The target is an EthD family reductase from Chloroflexota.

Target sequence: MYKLIIIIEPQDDWVAFEKGWPDFLAAAEKMPGLRREVTSRVDKLLHGTYHAALMHELFFDDMEAARQAMASDEGQATGQVLQTISGGKLTLLFADHLEDELENIKQFTAAEDDSA

Starting minibinder sequence: DYEPIYRAAREVLRNTDIEKVPDPVLRRLLRQAKEKVKQLEEAIAAGDEAEAQSVHDKLTWVMYVVGVFMEAEQQ

Structure prediction before any mutation:
Amino acid sequence: MYKLIIIIEPQDDWVAFEKGWPDFLAAAEKMPGLRREVTSRVDKLLHGTYHAALMHELFFDDMEAARQAMASDEGQATGQVLQTISGGKLTLLFADHLEDELENIKQFTAAEDDSA
Amino acid sequence: DYEPIYRAAREVLRNTDIEKVPDPVLRRLLRQAKEKVKQLEEAIAAGDEAEAQSVHDKLTWVMYVVGVFMEAEQQ
């Protein structure tokens, strides 16, 4: 699967941001081809210099589906809300989404050791 | 601050012949960017800060999407 990653940076007025967040979610959920969404509230920065307050991921079948969703009327309405509530303090990433079960990872490691 | 996205939009529009863009979605996005640049210039000249901010927010998203579609054409 493919995803648009939205990272919200610290906001001067977090209460105002949070008041607008449901409007963003409602708009985003209308986007064509959206398969799944995930929200992560960042609790602590353990190491590094990049401060993220919240991370939201929008999942699509592939990059073309993600691009078409962003260009759609629903995508542009979502982007307008997002830009307004964040004041542009955000990071947007496209990513190829790869998931492995822990059992599968152990199986690959054992096979690699045997066949090396 | 409107300057980074305004400059980026103007540079893309200056370097791109919209009529020759084969992708109709990208062509439409570029026309939208051109219209938003005009609206931003007019709002700034009028001193209409609320309108300038609203247009800037719209232009910013359009330019994100333009970038995505232009990257795909390079492939």

All structures and binding outcomes here come from computation, and none has been measured.

Problem: Is the V65Y mutant predicted to bind more tightly or more loosely than the starting baseline?

Solution: Far more loosely. Binder Val65, on helix 3, rests against the target's Met70 and Ala71, and with tyrosine there the model cannot place the binder reliably. The large ring probably does not fit.

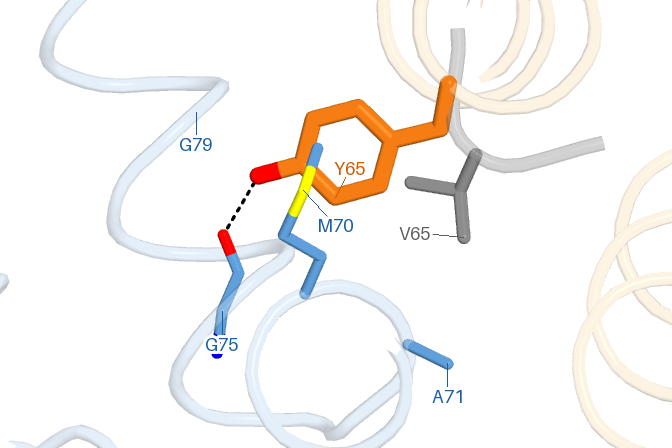
V65Y, with the old side chain gray, the new one orange, and target Met70, Ala71, Gly75 and Gly79 blue. Only one of the repeated predictions is pictured each time, with dashes for its possible hydrogen bonds; only those that persist from model to model count as bonds in the text.

Problem: Does F69M help or hurt predicted binding?

Solution: It hurts badly. Binder Phe69, a turn further along helix 3, lies against target Arg67 and Ala71, while the mutant has no dependable binding mode. Flexible methionine may be a poor substitute for a flat ring beside arginine.

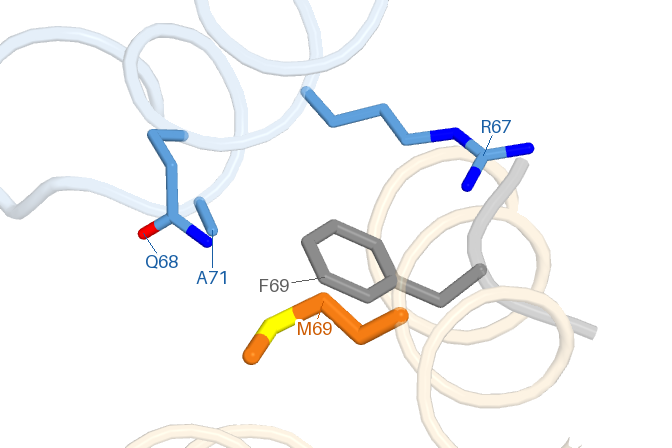
F69M beside target Arg67, Gln68 and Ala71.

Problem: Does V62L cost anything in modelled binding?

Solution: No, it gains binding and becomes the baseline. Either side chain at this helix 3 position only grazes target Gln76. However, binder Asp57 now packs against target Thr84, and binder Trp61 reaches target Leu82, so leucine may act indirectly by adjusting how the helix sits.

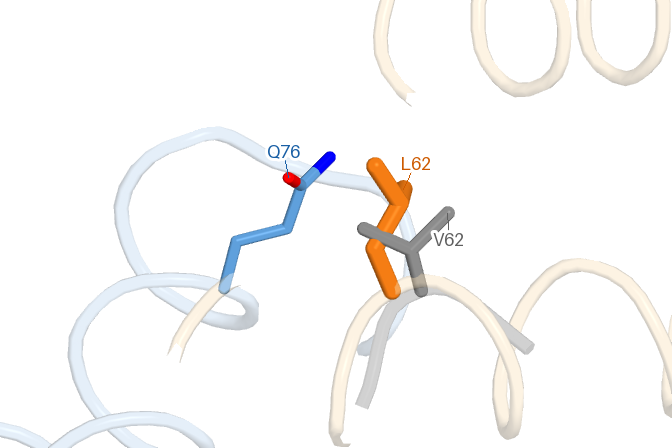
V62L near target Gln76.

Problem: Is the effect of V25G on predicted affinity positive, negative or null?

Solution: About null, so the baseline stands. Binder Val25, on helix 2, brushes target Gln68 and Ala71, whereas glycine makes no lasting contact. Binder Arg28 loses its hydrogen bond to the target's Ala71 backbone. Binder Trp61 leaves target Leu82, but packs on Gly75 and hydrogen-bonds to the Met70 backbone. These shifts may cancel out.

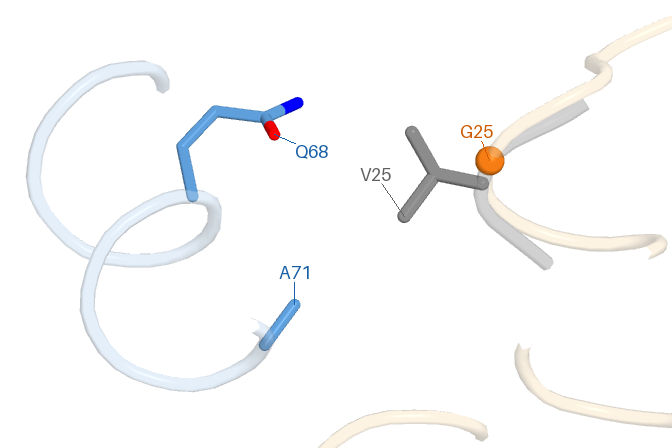
V25G near target Gln68 and Ala71.

Problem: Would the model prefer the F69D mutant over the baseline?

Solution: No, the baseline is predicted to bind far better. The binder loses the ring that covers target Arg67 and Ala71, and its placement becomes uncertain. Aspartate could in principle pair with arginine, but may be too short here.

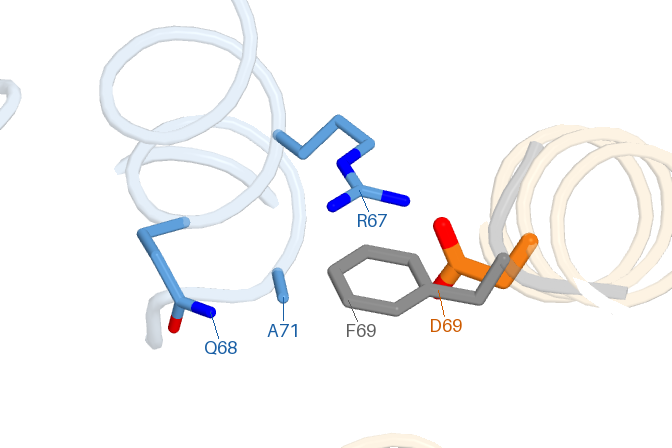
F69D laid onto the earlier design's pose, with target Arg67, Gln68 and Ala71.

Problem: Is L29F expected to let the binder engage the target more strongly?

Solution: No, much less strongly. Binder Leu29, on helix 2, sits against target Ala71, and phenylalanine leaves no trustworthy complex. A rigid ring probably crowds this spot.

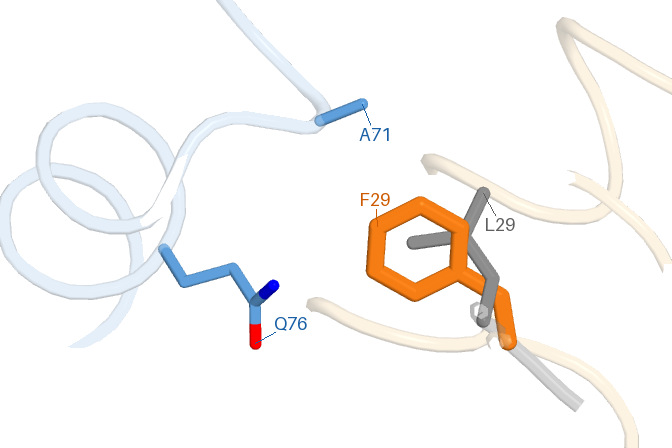
L29F beside target Ala71 and Gln76.

Problem: Is the L62W mutant a tighter or a looser binder in the model?

Solution: Much looser. Binder Leu62 only skims target Gln76, yet tryptophan leaves the docking unresolved. The position seems to have room for the step from valine to leucine, but not for a double ring.

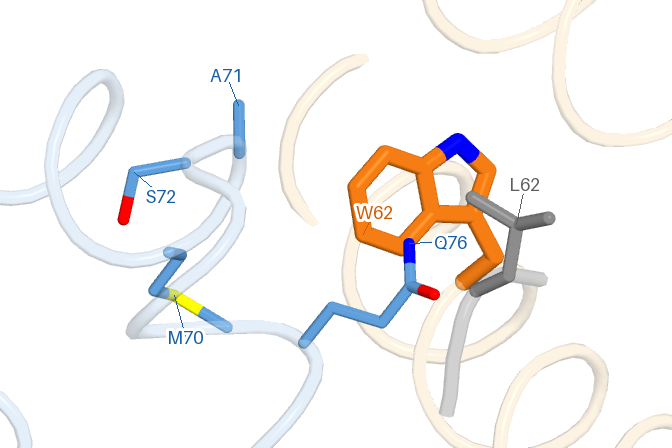
L62W with target Met70, Ala71, Ser72 and Gln76.

Problem: Does D57S/F69R help or hurt computed binding?

Solution: It hurts greatly, and no convincing complex emerges. In the baseline, binder Asp57 on helix 3 packs against target Gln83 and Thr84 and hydrogen-bonds to the latter, while binder Phe69 covers target Arg67 and Ala71. Serine may fall short of its partners, and arginine may repel Arg67, but the two effects cannot be separated.

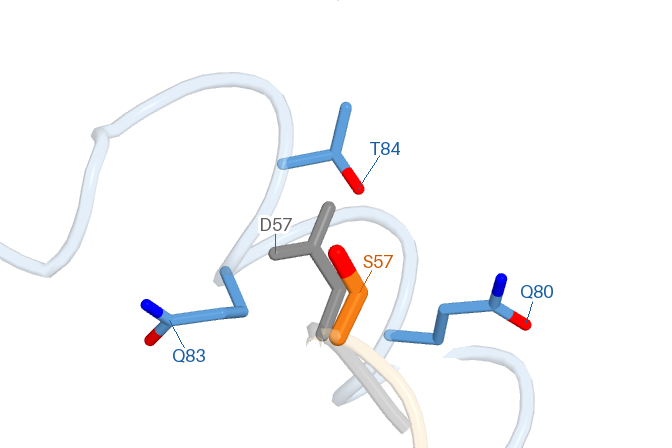
D57S laid onto the earlier design's pose, with target Gln80, Gln83 and Thr84.

Problem: Does W61F/Y64I cost any predicted binding?

Solution: No, binding improves, and both helix 3 mutations enter the baseline. Binder Trp61 packs on target Met70, Gly79, Leu82 and Leu92. Phe61 keeps Met70 and Gly79, gives up the leucines and adds Gln76. Binder Ile64 meets target Leu92, as tyrosine does. Smaller hydrophobic side chains may seat the helix better, though this mutant alone cannot credit either one.

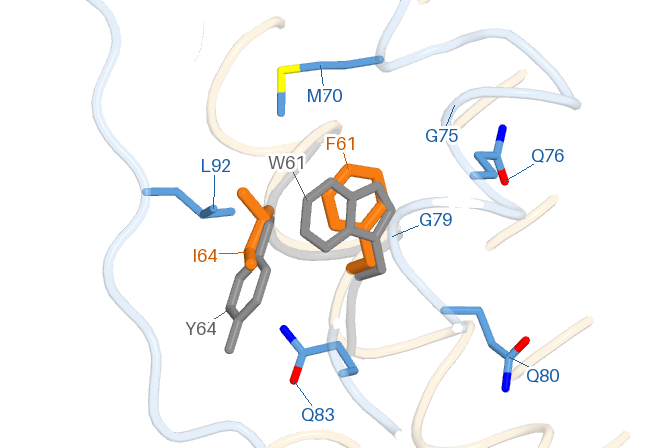
W61F/Y64I with target Met70, Gly75, Gln76, Gly79, Gln80, Gln83 and Leu92.

Problem: Is the modelled effect of F69E on affinity positive, negative or null?

Solution: Essentially null, and the baseline keeps Phe69. Binder Glu69 trades the ring's packing on target Arg67 and Ala71 for a salt bridge with Arg67, apparently an even exchange. Its extra length may explain why it fares better than aspartate, although the baseline has also changed since that mutant.

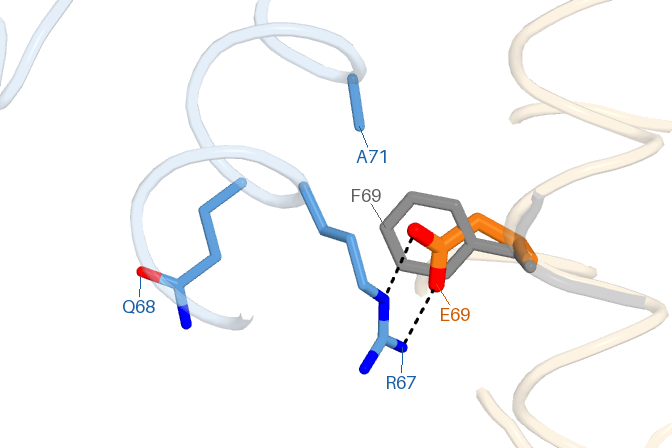
F69E beside target Arg67, Gln68 and Ala71.

Problem: Would the R10K/F69E mutant be preferred over the baseline for engaging the target?

Solution: No, neither is predicted to bind better, so the baseline stays. Binder Glu69 again forms a salt bridge with target Arg67. Position 10, on the binder's helix 1, has no persistent target contact as arginine or lysine. Binder Leu29 loses its packing on target Ala71, with no evident net penalty.

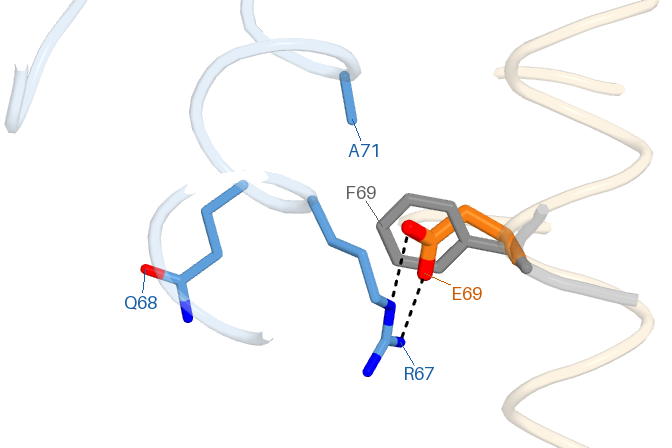
F69E in the double mutant, with target Arg67, Gln68 and Ala71.

Problem: Will V25T/F69L make the modelled binder engage the target more strongly?

Solution: No, far less strongly. Binder Thr25 grazes target Gln68 and Ala71 much as valine does, but binder Leu69 only brushes target Arg67 and Ala71, offering neither firm packing nor a salt bridge. That makes position 69 the likelier cause, although neither mutation is tested alone.

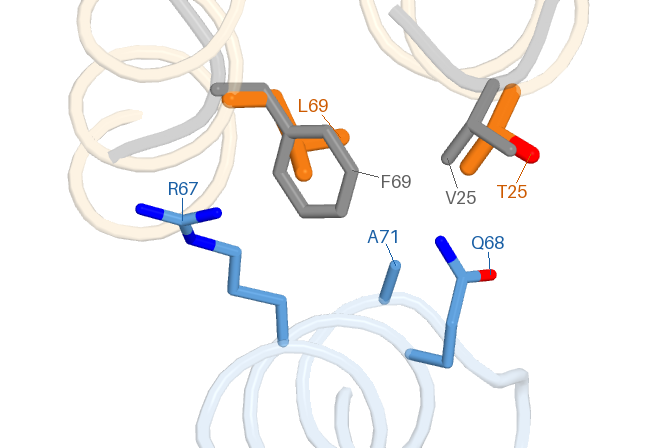
V25T/F69L with target Arg67, Gln68 and Ala71.

Problem: Relative to the baseline, is the F61W mutant predicted to be tighter or looser?

Solution: Looser, so Phe61 stays. Tryptophan in the binder regains target Leu82 and Leu92 and hydrogen-bonds to the Gly75 backbone, while dropping the packing on Gln76. This isolates position 61: alongside binder Ile64, phenylalanine is favored despite touching less of the target. The contacts do not settle why, though the smaller ring may fit more comfortably.

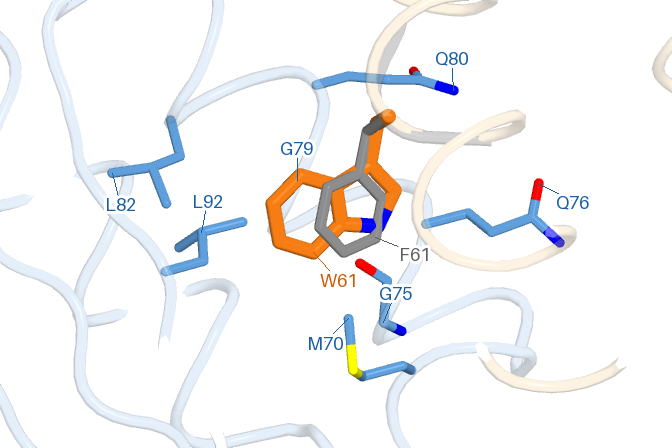
F61W with target Met70, Gly75, Gln76, Gly79, Gln80, Leu82 and Leu92.

Problem: Does L29W help or hurt expected binding?

Solution: It hurts severely. Binder Leu29 fits against target Ala71, but with tryptophan the model finds no reliable arrangement. Together with L29F, this suggests that the site lacks room for aromatic rings.

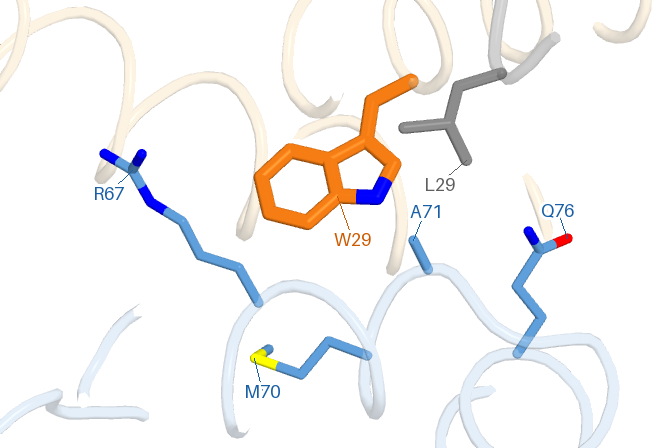
L29W with target Arg67, Met70, Ala71 and Gln76.

Problem: Does K36Y cost anything in computed binding?

Solution: No, it gains binding and joins the baseline. Binder Lys36, on helix 2, makes no sustained target contact, while tyrosine lightly touches target Gln76. Binder Ser54 also gains a hydrogen bond to target Gln80. The ring's own contact is so slight that the benefit may be partly indirect.

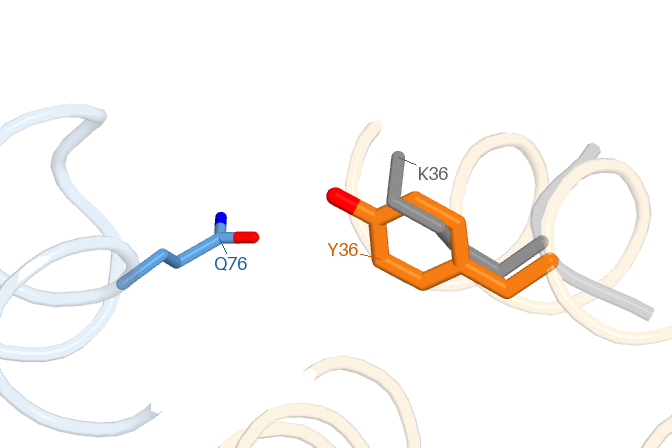
K36Y near target Gln76.

Problem: Is the predicted effect of R28F on affinity positive, negative or null?

Solution: Strongly negative. Binder Arg28, on helix 2, hydrogen-bonds to the backbone of target Ala71, which phenylalanine cannot do, and the ring finds no stable contact. The bond from binder Ser54 to target Gln80 also disappears, and new packing of binder Ala72 on target Arg67 does not compensate. V25G loses the Arg28 bond at no net cost, so that bond may be only part of the explanation.

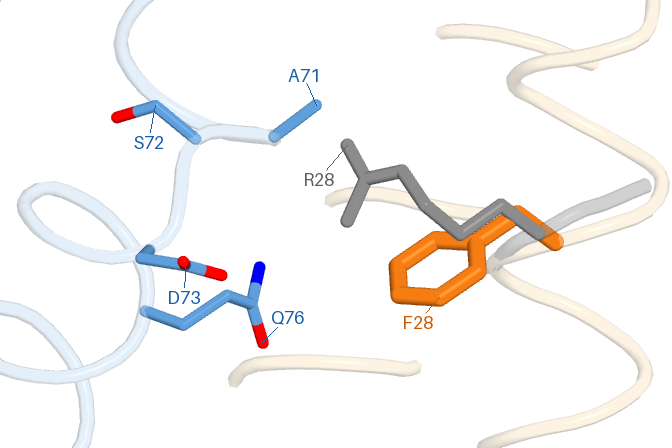
R28F with target Ala71, Ser72, Asp73 and Gln76.

Problem: Would the model prefer the V25M/I64L mutant over the baseline?

Solution: No, the baseline is expected to bind much better. Binder Met25 packs on target Ala71, which valine only brushes, and binder Leu64 keeps isoleucine's contact with target Leu92. Binder Ser54 loses its hydrogen bond to target Gln80. These modest changes do not readily explain so large a drop, and neither mutation can be singled out.

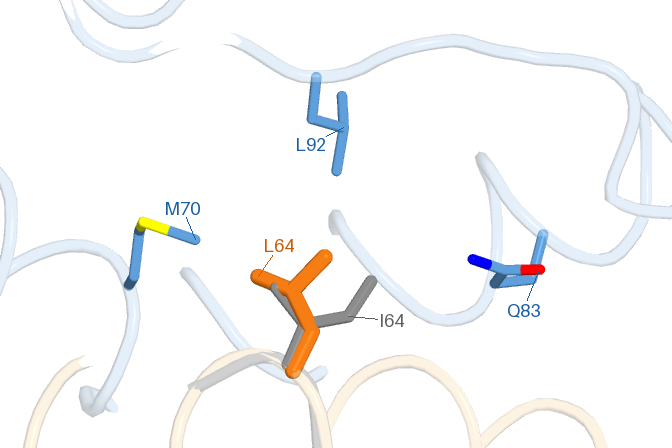
I64L with target Met70, Gln83 and Leu92.

The best design overall carries K36Y/W61F/V62L/Y64I. It is predicted to bind far better than the starting design, and its interface is modelled with confidence.

Final sequence: DYEPIYRAAREVLRNTDIEKVPDPVLRRLLRQAKEYVKQLEEAIAAGDEAEAQSVHDKLTFLMIVVGVFMEAEQQ

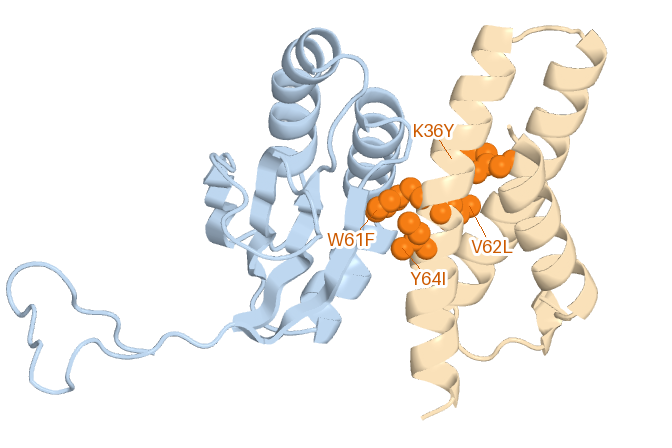
The final complex, with the target pale blue, the binder pale orange and the side chains that differ from the start as orange spheres.

The predictions favor a binder whose helix 3 presents closely fitting hydrophobic side chains: Phe61 on target Met70, Gln76 and Gly79, Ile64 on target Leu92, Val65 on target Met70 and Ala71, and Val68 on target Arg67 and Phe94. Binder position 69 suits either phenylalanine, to pack on target Arg67, or glutamate, to pair with it. On helix 2, binder Leu29 covers target Ala71. At the margin, the binder's Leu62 and Tyr36 are favored despite only light contact with target Gln76.

Polar contacts complete the modelled interface. Binder Arg28 hydrogen-bonds to the target's Ala71 backbone, binder Gln32 to target Gln76, binder Ser54 to target Gln80, and binder Asp57 to target Thr84. Binder Lys58 and Thr60 lie against target Gln80 and Gln83, respectively. Of these positions, only 28 is mutated on its own.

The predictions mainly disfavor excess bulk in the binder: aromatic rings at 29, tyrosine at 65, and tryptophan at 62 or, more mildly, at 61. They also disfavor phenylalanine at 28 and methionine or aspartate at 69, while arginine and leucine at 69 fare poorly in double mutants.